Biochemist: The target is a helix-turn-helix protein from Solirubrobacter, and the starting binder is a nanobody, numbered sequentially along its chain.
Target: MRSRTTDHFTRRRNVLLAQHHRDQGWSIAQIAHLLNRAPATIRGYLHDPTGTKAKARKAGYAGICHKCGAPTSGADGKGRAAQHCQRCKPQSRPRWTRETVRGAHRFWRERFGFPASSVDWSGTHARRRGGDALSRYQSARWPSQSVIRRLYGTPAAAVADAFPPEHDEHARS
Starting nanobody: EVQLVESGGGVVQPGGSLRLSCVASRIISRLLFTAWYRQTPGNQRDWLATINPFDTTTYADSVKGRFTVSRDNAKNTVYLQMNSLRPEDTALYYCRDLVTGYWGQGTLVTVSS

Modelled complex:
């Protein structure tokens, strides 16, 4: 359908229609249905009718990708231009720490009744085993074997940190 | 010394909604890995939902689709939004900081017609 491509005149018309029906008391959902647009789009029409706020936010953070040199847009979350384009953007992942790995071990033991082994947190081994092992692995996001090696050197050290004999309530009962 | 405080419990009719809050003291500087549990008399605490340090949430089958966990880092608070409540949801609700192992004191939820 050729009307799926939104040009400037079509957007301007839809903004005016959205404003008119909103003034007449129509809900966002009703206007979205009328204009064949997502409710989020209607909210954008009403709160940013010229699109200027969205363009200004992007323009204020124009930069150059440190990896490939392509233009970037948007912020890095610290008020500076993004350092990578969408293609080169590293998958943003907060890192596991010893504290949060300790939490993962305690959560696993409480939920399943036994401490996680080194293979329980391996996707490859969980998929080969299938069944309950796969279900437990898939129940949450767990630290990988490489994370455990980086933080503790060995899986046993991570278990010992999470369940020290002197402070482990389960060991004392 | 209280490290975690649950609030928001009360009496609601079946089909109603409640939002529970879990607020950490300053000793627990951030709620990075938090789980919700509930307990009925004579039973062990049942796990309900978890939010991990990456904002990934997981849910027990009994509450999936009805309960939502979220976090507000600015307030150092984790929430449990409970919708479509049933009489079987009547329990004492606890949050637990999985990093430190501390439990809250619990907040009572009663679903009764």
């Amino acid at each position: 359908m050729r009307s799926r491509t939104t040009d400037h005149f079509t957007r301007r018309r839809n903004v005016l229609l959205a404003q008119h029906h909103r003034d007449q008391g129509w809900s966002i959902a009703q206007i979205a249905h009328l204009l064949n647009r997502a409710p989020a789009t209607i909210r954008g029409y009403l709160h940013d009718p010229t699109g200027t706020k969205a363009k200004a936010r992007k323009a204020g953070y124009a930069g150059i990708c440190h990896k490939c040199g392509a233009p970037t847009s948007g912020a890095d979350g610290k008020g500076r231009a993004a350092q990578h384009c969408q293609r080169c953007k590293p998958q943003s992942r907060p890192r596991w720490t010893r504290e949060t790995v300790r939490g993962a071990h305690r959560f696993w033991r409480e939920r399943f009744g036994f401490p996680a082994s080194s293979v329980d947190w391996s996707g490859t081994h969980a998929r080969r085993r299938g069944g309950d092992a796969l279900s437990r692995y898939q129940s949450a996001r767990w630290p990988s074997q490489s994370v455990i090696r980086r933080l503790y050197g060995t899986p046993a050290a991570a278990v010992a940190d999470a369940f020290p004999p002197e402070h482990d309530e389960h060991a004392r009962s | 010394e209280v490290q975690l405080v649950e609030s928001g419990g009360g009496v609601v009719q079946p089909g109603g909604s409640l939002r529970l809050s879990c607020v950490a003291s300053r000793i627990i500087s951030r709620l990075l890995f938090t789980a919700w549990y509930r307990q009925t008399p004579g039973n062990q605490r049942d796990w309900l939902a978890t939010i991990n340090p990456f904002d990934t949430t997981t849910y027990a089958d009994s509450v999936k689709g009805r309960f939502t966990v979220s976090r507000d880092n600015a307030k150092n608070t984790v929430y449990l939004q409970m919708n479509s409540l049933r009489p079987e949801d009547t329990a004492l609700y606890y949050c637990r900081d999985l990093v430190t192992g501390y439990w809250g004191q619990g907040t009572l939820v009663t679903v009764s017609s």
Everything we discuss, poses and binding alike, is computed by a model that scores the interface; none of it is measured.

Biochemist: First design. V99, in the binder's CDR3, lies against target E99, and its backbone hydrogen-bonds to target R106. True or false: V99->G strengthens binding to the target.

Structural biologist: True, binding is predicted to improve, so G99 joins the incumbent. Its backbone now hydrogen-bonds to both R102 and R106 of the target. Losing the side chain probably lets the loop sit closer. One blemish is that binder D97 ends up near target E99, and both are negative.

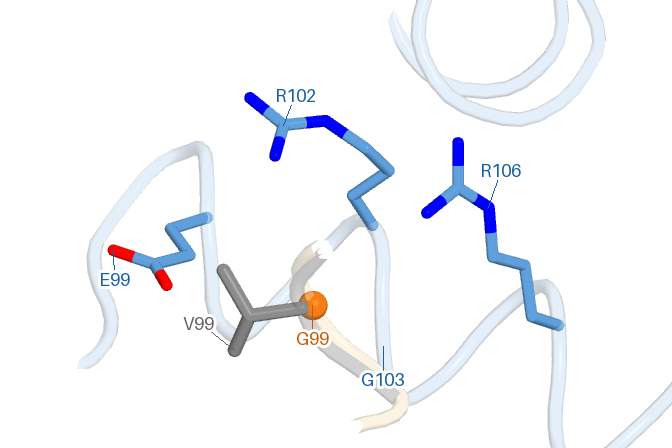
Close-up of V99->G, the old binder laid onto the new pose, with the old side chain in gray, the new one in orange and target residues E99, R102, G103 and R106 in blue. The close-ups each come from a single predicted structure, whose polar contacts are dashed; some don't hold up in repeat predictions, and the text doesn't count them.

Biochemist: Stay at that CDR3 position, where G99 makes backbone hydrogen bonds to target R102 and R106. Where does the G99->R variant land relative to the incumbent?

Structural biologist: Far below it, by prediction, and the incumbent keeps G99. The model finds no placement it trusts, so there are no new contacts to read. Arginine is long and positively charged, and it would sit beside two target arginines; crowding, repulsion or both could be to blame.

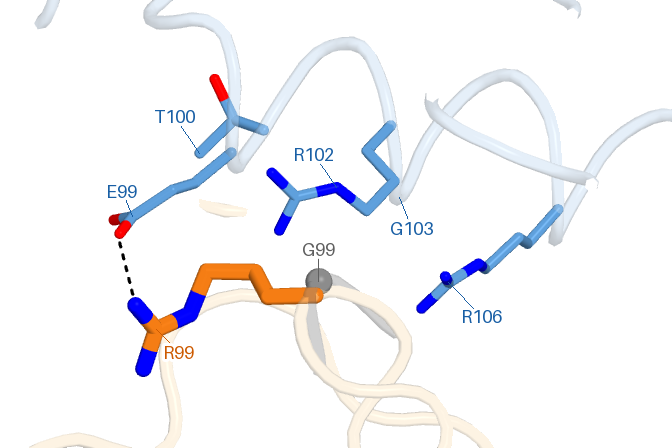
Close-up of G99->R, with target residues E99, T100, R102, G103 and R106.

Biochemist: Now CDR2, where N52 only grazes target R141. I'd welcome your opinion on whether N52->V pushes the affinity of the binder up or down.

Structural biologist: Down, and by a lot, according to the model. The incumbent stands. V52 comes without a reliable pose, and such a slight contact in the incumbent doesn't explain so large a loss. I'd leave the cause open.

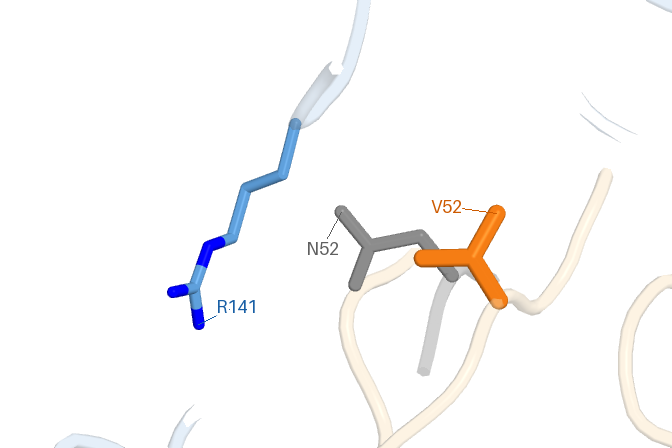
Close-up of N52->V, with target residue R141.

Biochemist: Back to G99 and its backbone hydrogen bonds to target R102 and R106. True or false: G99->W strengthens binding to the target.

Structural biologist: False; predicted binding gets much weaker, and glycine stays. Again the model can't place the binder with confidence. Tryptophan has no charge, so repulsion can't be the reason here. Bulk is the feature it shares with the arginine, and probably the problem.

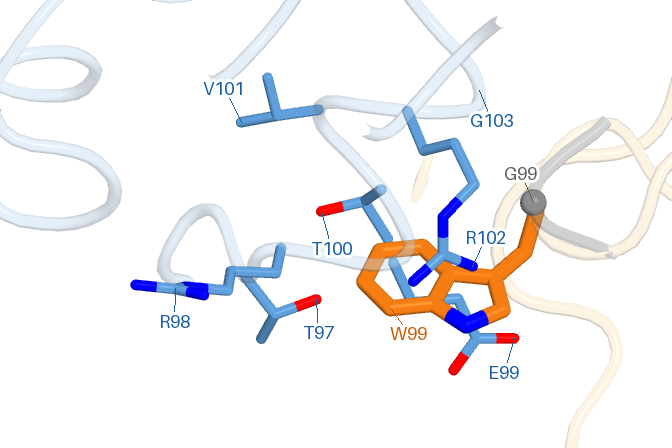
Close-up of G99->W, the variant laid onto the earlier design's pose, with target residues T97 to G103.

Biochemist: Next door in CDR3, L98 rests against target G103 and F107, with a backbone hydrogen bond to R106. Where does the L98->M variant land relative to the incumbent?

Structural biologist: Above it, the model says, so M98 is carried forward. The whole pose shifts a little. M98 keeps G103, F107 and the backbone bond, and now also lies along the R106 side of the target. Methionine's longer, unbranched greasy chain likely helps it reach that far.

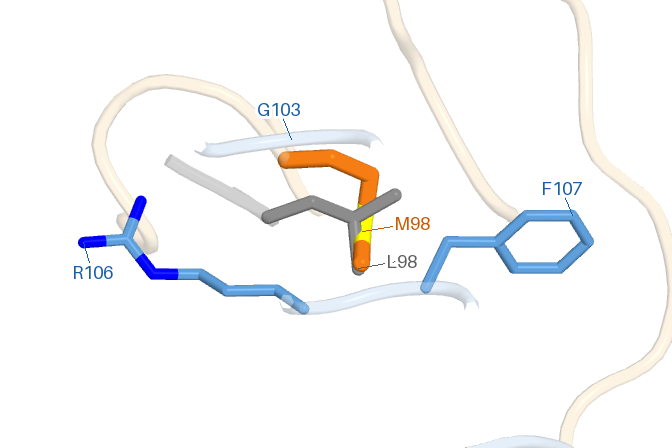
Close-up of L98->M, with target residues G103, R106 and F107.

Biochemist: Now four swaps at once: F33->A in CDR1, with G99->N, T100->L and G101->R in CDR3. F33 covers target W96, T100, G103, A104 and F107. G99 has its two backbone bonds, T100 grazes E99 and R106, and G101 grazes R106. Do these push the affinity up or down, in your opinion?

Structural biologist: Down, and steeply, in the prediction; none of the four is kept. No trustworthy pose comes out. Shrinking F33 to alanine gives up a large aromatic face that meets five target residues, which is a likely contributor, but the other three swaps could share the blame.

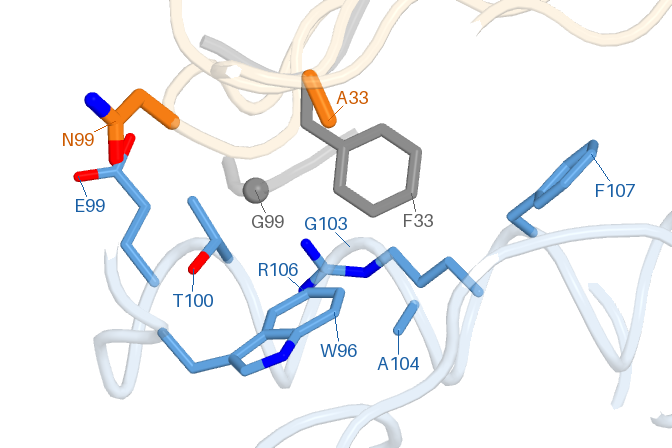
Close-up of F33->A and G99->N, the variant laid onto the earlier design's pose, with target residues W96, E99, T100, G103, A104, R106 and F107.

Biochemist: Another group: N52->L and T58->V in CDR2, M98->G and G99->S in CDR3. N52 grazes target R141, and T58 grazes F107, R111, S139 and A140. M98 lies against G103, R106 and F107 and has a backbone bond to R106, while G99 has its backbone bonds to R102 and R106. True or false: together they strengthen binding.

Structural biologist: False; the model expects far weaker binding, and the incumbent is unchanged. There is no dependable pose to inspect. M98->G removes a greasy side chain from the target's F107, a plausible cost, though this design can't separate it from the other three.

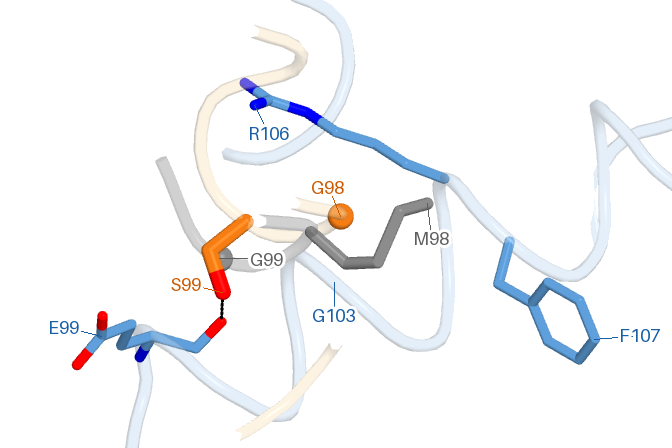
Close-up of M98->G and G99->S, with target residues E99, G103, R106 and F107.

Biochemist: Then take one of those alone. T58, in CDR2, makes only slight contact with target F107, R111, S139 and A140. Where does the T58->V variant land relative to the incumbent?

Structural biologist: Above it, by prediction, and V58 is kept. The new side chain settles firmly against F107 and A140. Valine is about threonine's size but has no hydroxyl, so it probably suits these greasy neighbors better. It also suggests that T58->V wasn't what sank the previous group.

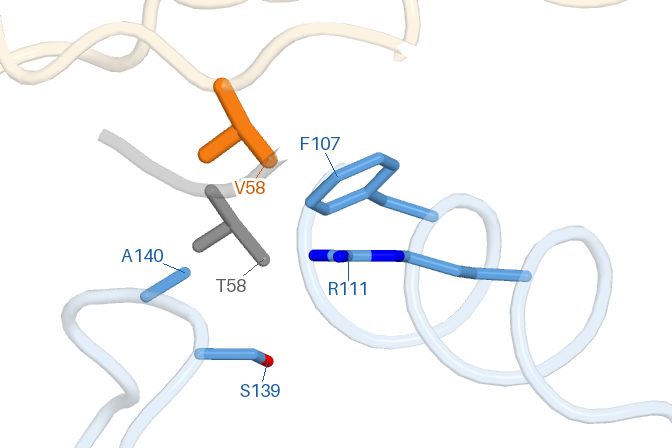
Close-up of T58->V, with target residues F107, R111, S139 and A140.

Biochemist: Four more: L32->G in CDR1, N52->P in CDR2, and M98->G with G99->S in CDR3. L32 rests on target T100 and N52 grazes R141. M98 covers G103, R106 and F107, and both CDR3 residues have their backbone bonds. Would you expect affinity to go up or down?

Structural biologist: Down, and far down, in the model's estimate, so the incumbent holds. This time there is a pose, but a shifted one. G98 keeps only its backbone bond to R106. S99 touches E99 and keeps the bond to R102 but not the one to R106. G32 and P52 hold nothing steadily. Binder D55 gains a hydrogen bond to the backbone of target R141, yet W47 loses F107. The likeliest reason is lost greasy contact around F107, with no single swap to charge.

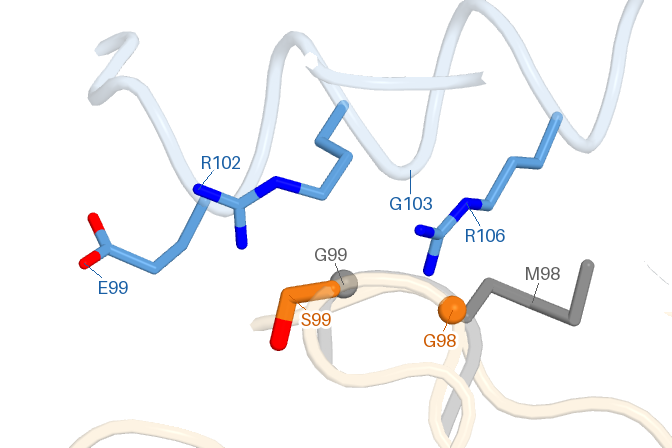
Close-up of M98->G and G99->S, the old binder laid onto the new pose, with target residues E99, R102, G103 and R106.

Biochemist: Three swaps now: T56->I and V58->L in CDR2, and M98->F in CDR3. T56 has no steady contact, V58 lies against target F107 and A140, and M98 against G103, R106 and F107. True or false: this strengthens binding.

Structural biologist: False; predicted binding is essentially unchanged, and the incumbent stays. I56 picks up A140 and R141, L58 adds S139, and F98 keeps all of M98's contacts. Elsewhere F33 loses T100, P53 loses W96 and F54 loses R95. Gains and losses may simply cancel.

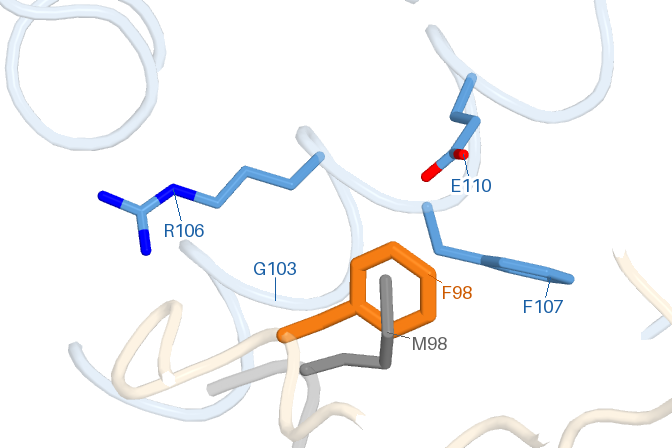
Close-up of M98->F, with target residues G103, R106, F107 and E110.

Biochemist: Next, S29->A and L32->I in CDR1, with G99->N in CDR3. S29 touches nothing steadily, L32 rests on target T100, and G99 has backbone bonds to R102 and R106. Where does this variant land relative to the incumbent?

Structural biologist: Below it, the model predicts, by a clear margin though not a collapse. Nothing is carried forward. I32 still meets T100, and A29 is as idle as S29. N99 touches E99 and T100, but its backbone keeps only the bond to R106. That lost bond to R102 may be part of the cost; V58 also loses F107.

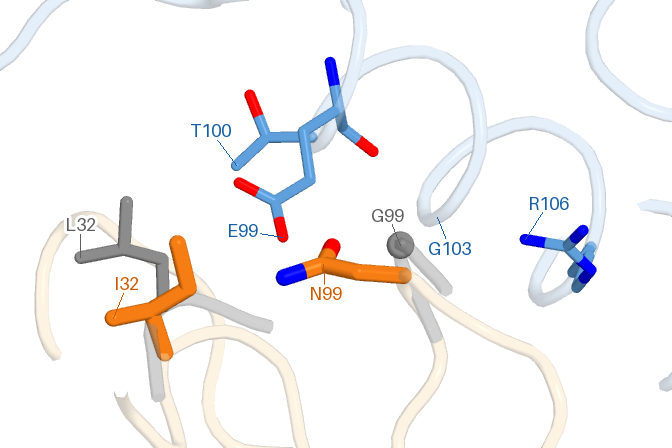
Close-up of L32->I and G99->N, with target residues E99, T100, G103 and R106.

Biochemist: Four swaps: L32->G and F33->W in CDR1, T56->I and V58->L in CDR2. L32 rests on target T100; F33 covers W96, T100, G103, A104 and F107; T56 is idle; V58 lies against F107 and A140. I'd welcome your opinion: affinity up or down?

Structural biologist: Up, according to the prediction, and all four are kept. W33 holds everything F33 did, adds target W142, and its side chain hydrogen-bonds to the backbone of T100. I56 reaches A140 and R141, L58 sits against F107 and S139, and G32 only brushes T100. Tryptophan's larger aromatic surface is the likeliest help, since the two CDR2 swaps also appear in the group that broke even, but L32->G came along too.

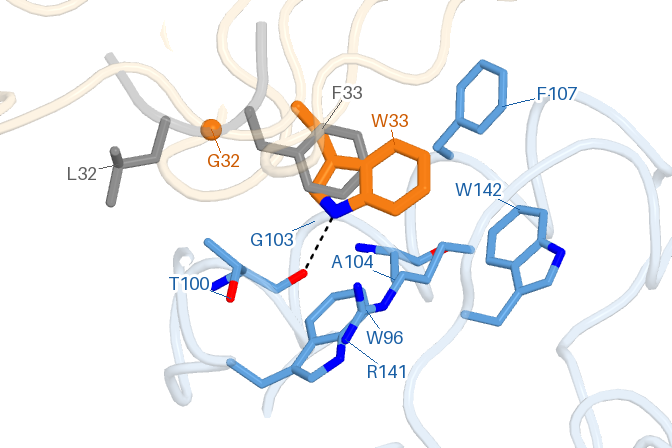
Close-up of L32->G and F33->W, with target residues W96, T100, G103, A104, F107, R141 and W142.

Biochemist: Now N52->G and L58->H in CDR2, plus M98->F in CDR3. N52 grazes target A140 and R141, L58 lies against F107 and S139, and M98 against G103, R106 and F107, with its backbone bond to R106. True or false: the trio strengthens binding.

Structural biologist: True, binding is predicted to improve, and the trio enters the incumbent. H58 holds the same two residues as L58, and G52 touches nothing. F98 keeps M98's contacts and adds E110. Binder R30 and L31 now reach P94, and L31 also meets R95. The broader ring at 98 may help, but the swaps aren't separated.

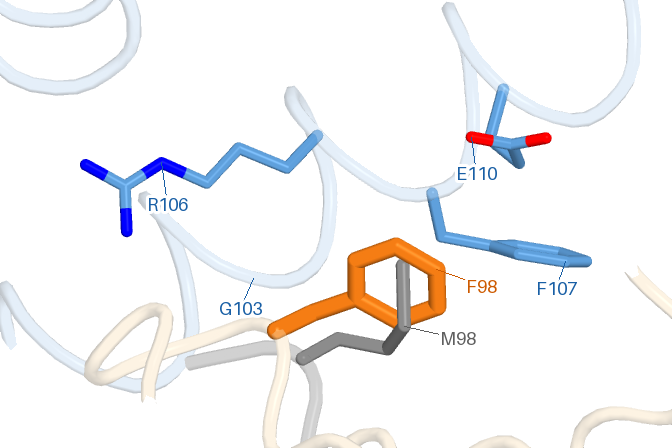
Close-up of M98->F, with target residues G103, R106, F107 and E110.

Biochemist: One swap in CDR1. W33 covers target W96, G103, A104, F107, A140 and W142, and its side chain hydrogen-bonds to the backbone of T100. Where does the W33->R variant land relative to the incumbent?

Structural biologist: Far below it in the prediction, so W33 stays. The model no longer offers a pose worth trusting. A charged side chain replaces an aromatic one in a mostly greasy pocket, and that mismatch is the probable reason.

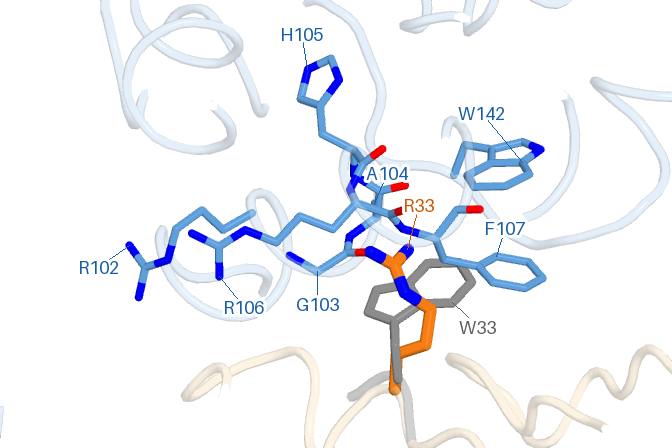
Close-up of W33->R, the variant laid onto the earlier design's pose, with target residues R102, G103, A104, H105, R106, F107 and W142.

Biochemist: Four again: R30->T in CDR1, I56->W in CDR2, D97->R and G99->Y in CDR3. R30 hydrogen-bonds to target Q91 and rests on Q91 and P94. I56 touches A140, D97 sits near the like-charged E99, and G99 has its backbone bonds to R102 and R106. Up or down, in your view?

Structural biologist: Down, by a wide margin, the model says, and the incumbent stands. The pose moves. W56 gains S139 and R141, and Y99 hydrogen-bonds to the backbone of E99 and lies against E99, R102 and G103. But T30 and R97 hold nothing steadily, G99's backbone bonds are gone, and binder R26 loses its salt bridge with E99. Bulk at 99 is again a reasonable suspect, though not an isolated one.

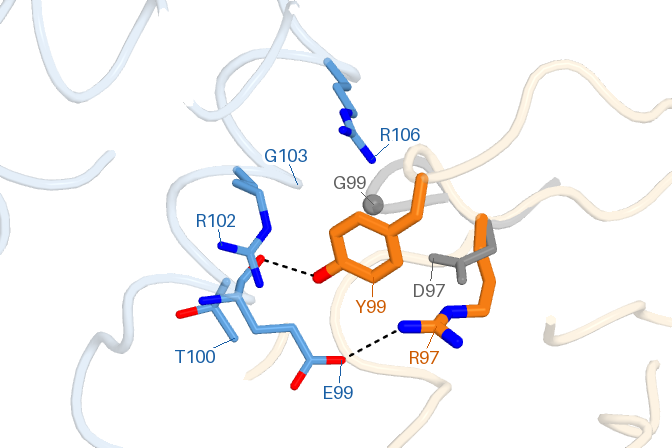
Close-up of D97->R and G99->Y, the old binder laid onto the new pose, with target residues E99, T100, R102, G103 and R106.

Biochemist: Then R26 itself, in CDR1, which forms a salt bridge with target E99. True or false: R26->K strengthens binding.

Structural biologist: False; binding is essentially unchanged by prediction, and R26 remains. K26 makes the same salt bridge. Both side chains are positive, which is probably what matters here.

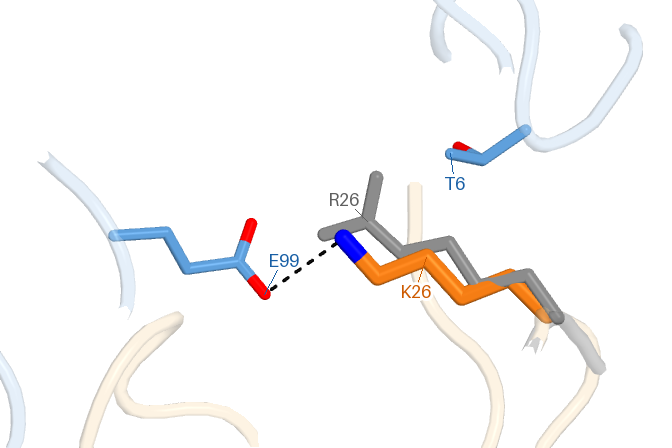
Close-up of R26->K, the old binder laid onto the new pose, with target residues T6 and E99.

Biochemist: So which design ends up best?

Structural biologist: The incumbent after N52->G, L58->H and M98->F. Relative to the start it carries L32->G, F33->W, N52->G, T56->I, T58->H, L98->F and V99->G, and its predicted binding is far better.
Best design: EVQLVESGGGVVQPGGSLRLSCVASRIISRLGWTAWYRQTPGNQRDWLATIGPFDITHYADSVKGRFTVSRDNAKNTVYLQMNSLRPEDTALYYCRDFGTGYWGQGTLVTVSS

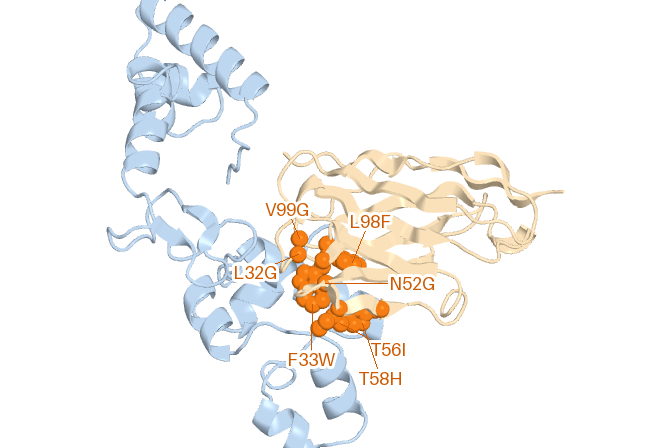
The whole final complex, with the target in pale blue, the binder in pale orange and the side chains that differ from the start as orange spheres.

Biochemist: What does this target want from a binder, then?

Structural biologist: The predictions favor a greasy, aromatic center ringed by a few polar contacts. At 33, they favor a large aromatic to cover target W96, G103, A104 and F107. Arginine there fails on its own, and alanine fails in a group. At 98, they favor a sizeable greasy side chain against G103, R106 and F107: methionine beats leucine directly, phenylalanine does well in company, and glycine appears only in failing groups.

Position 99 is the strictest. Glycine beats valine, and its backbone bonds to R102 and R106. Arginine and tryptophan each fail badly alone, while asparagine, serine and tyrosine appear only in losing groups. So avoid bulk there, and don't assume that even a small side chain is safe.

At 58, valine beats threonine, and leucine and histidine both appear in improved designs, so contact with F107 seems to matter more than one exact residue. At 26, keep a positive charge for E99. Position 52 is a caution: it touches little, yet valine there is predicted to be ruinous, while glycine is accepted alongside other swaps. Position 32 is similar, since glycine there sits in both a losing and a winning group. Few contacts don't make a position free to change.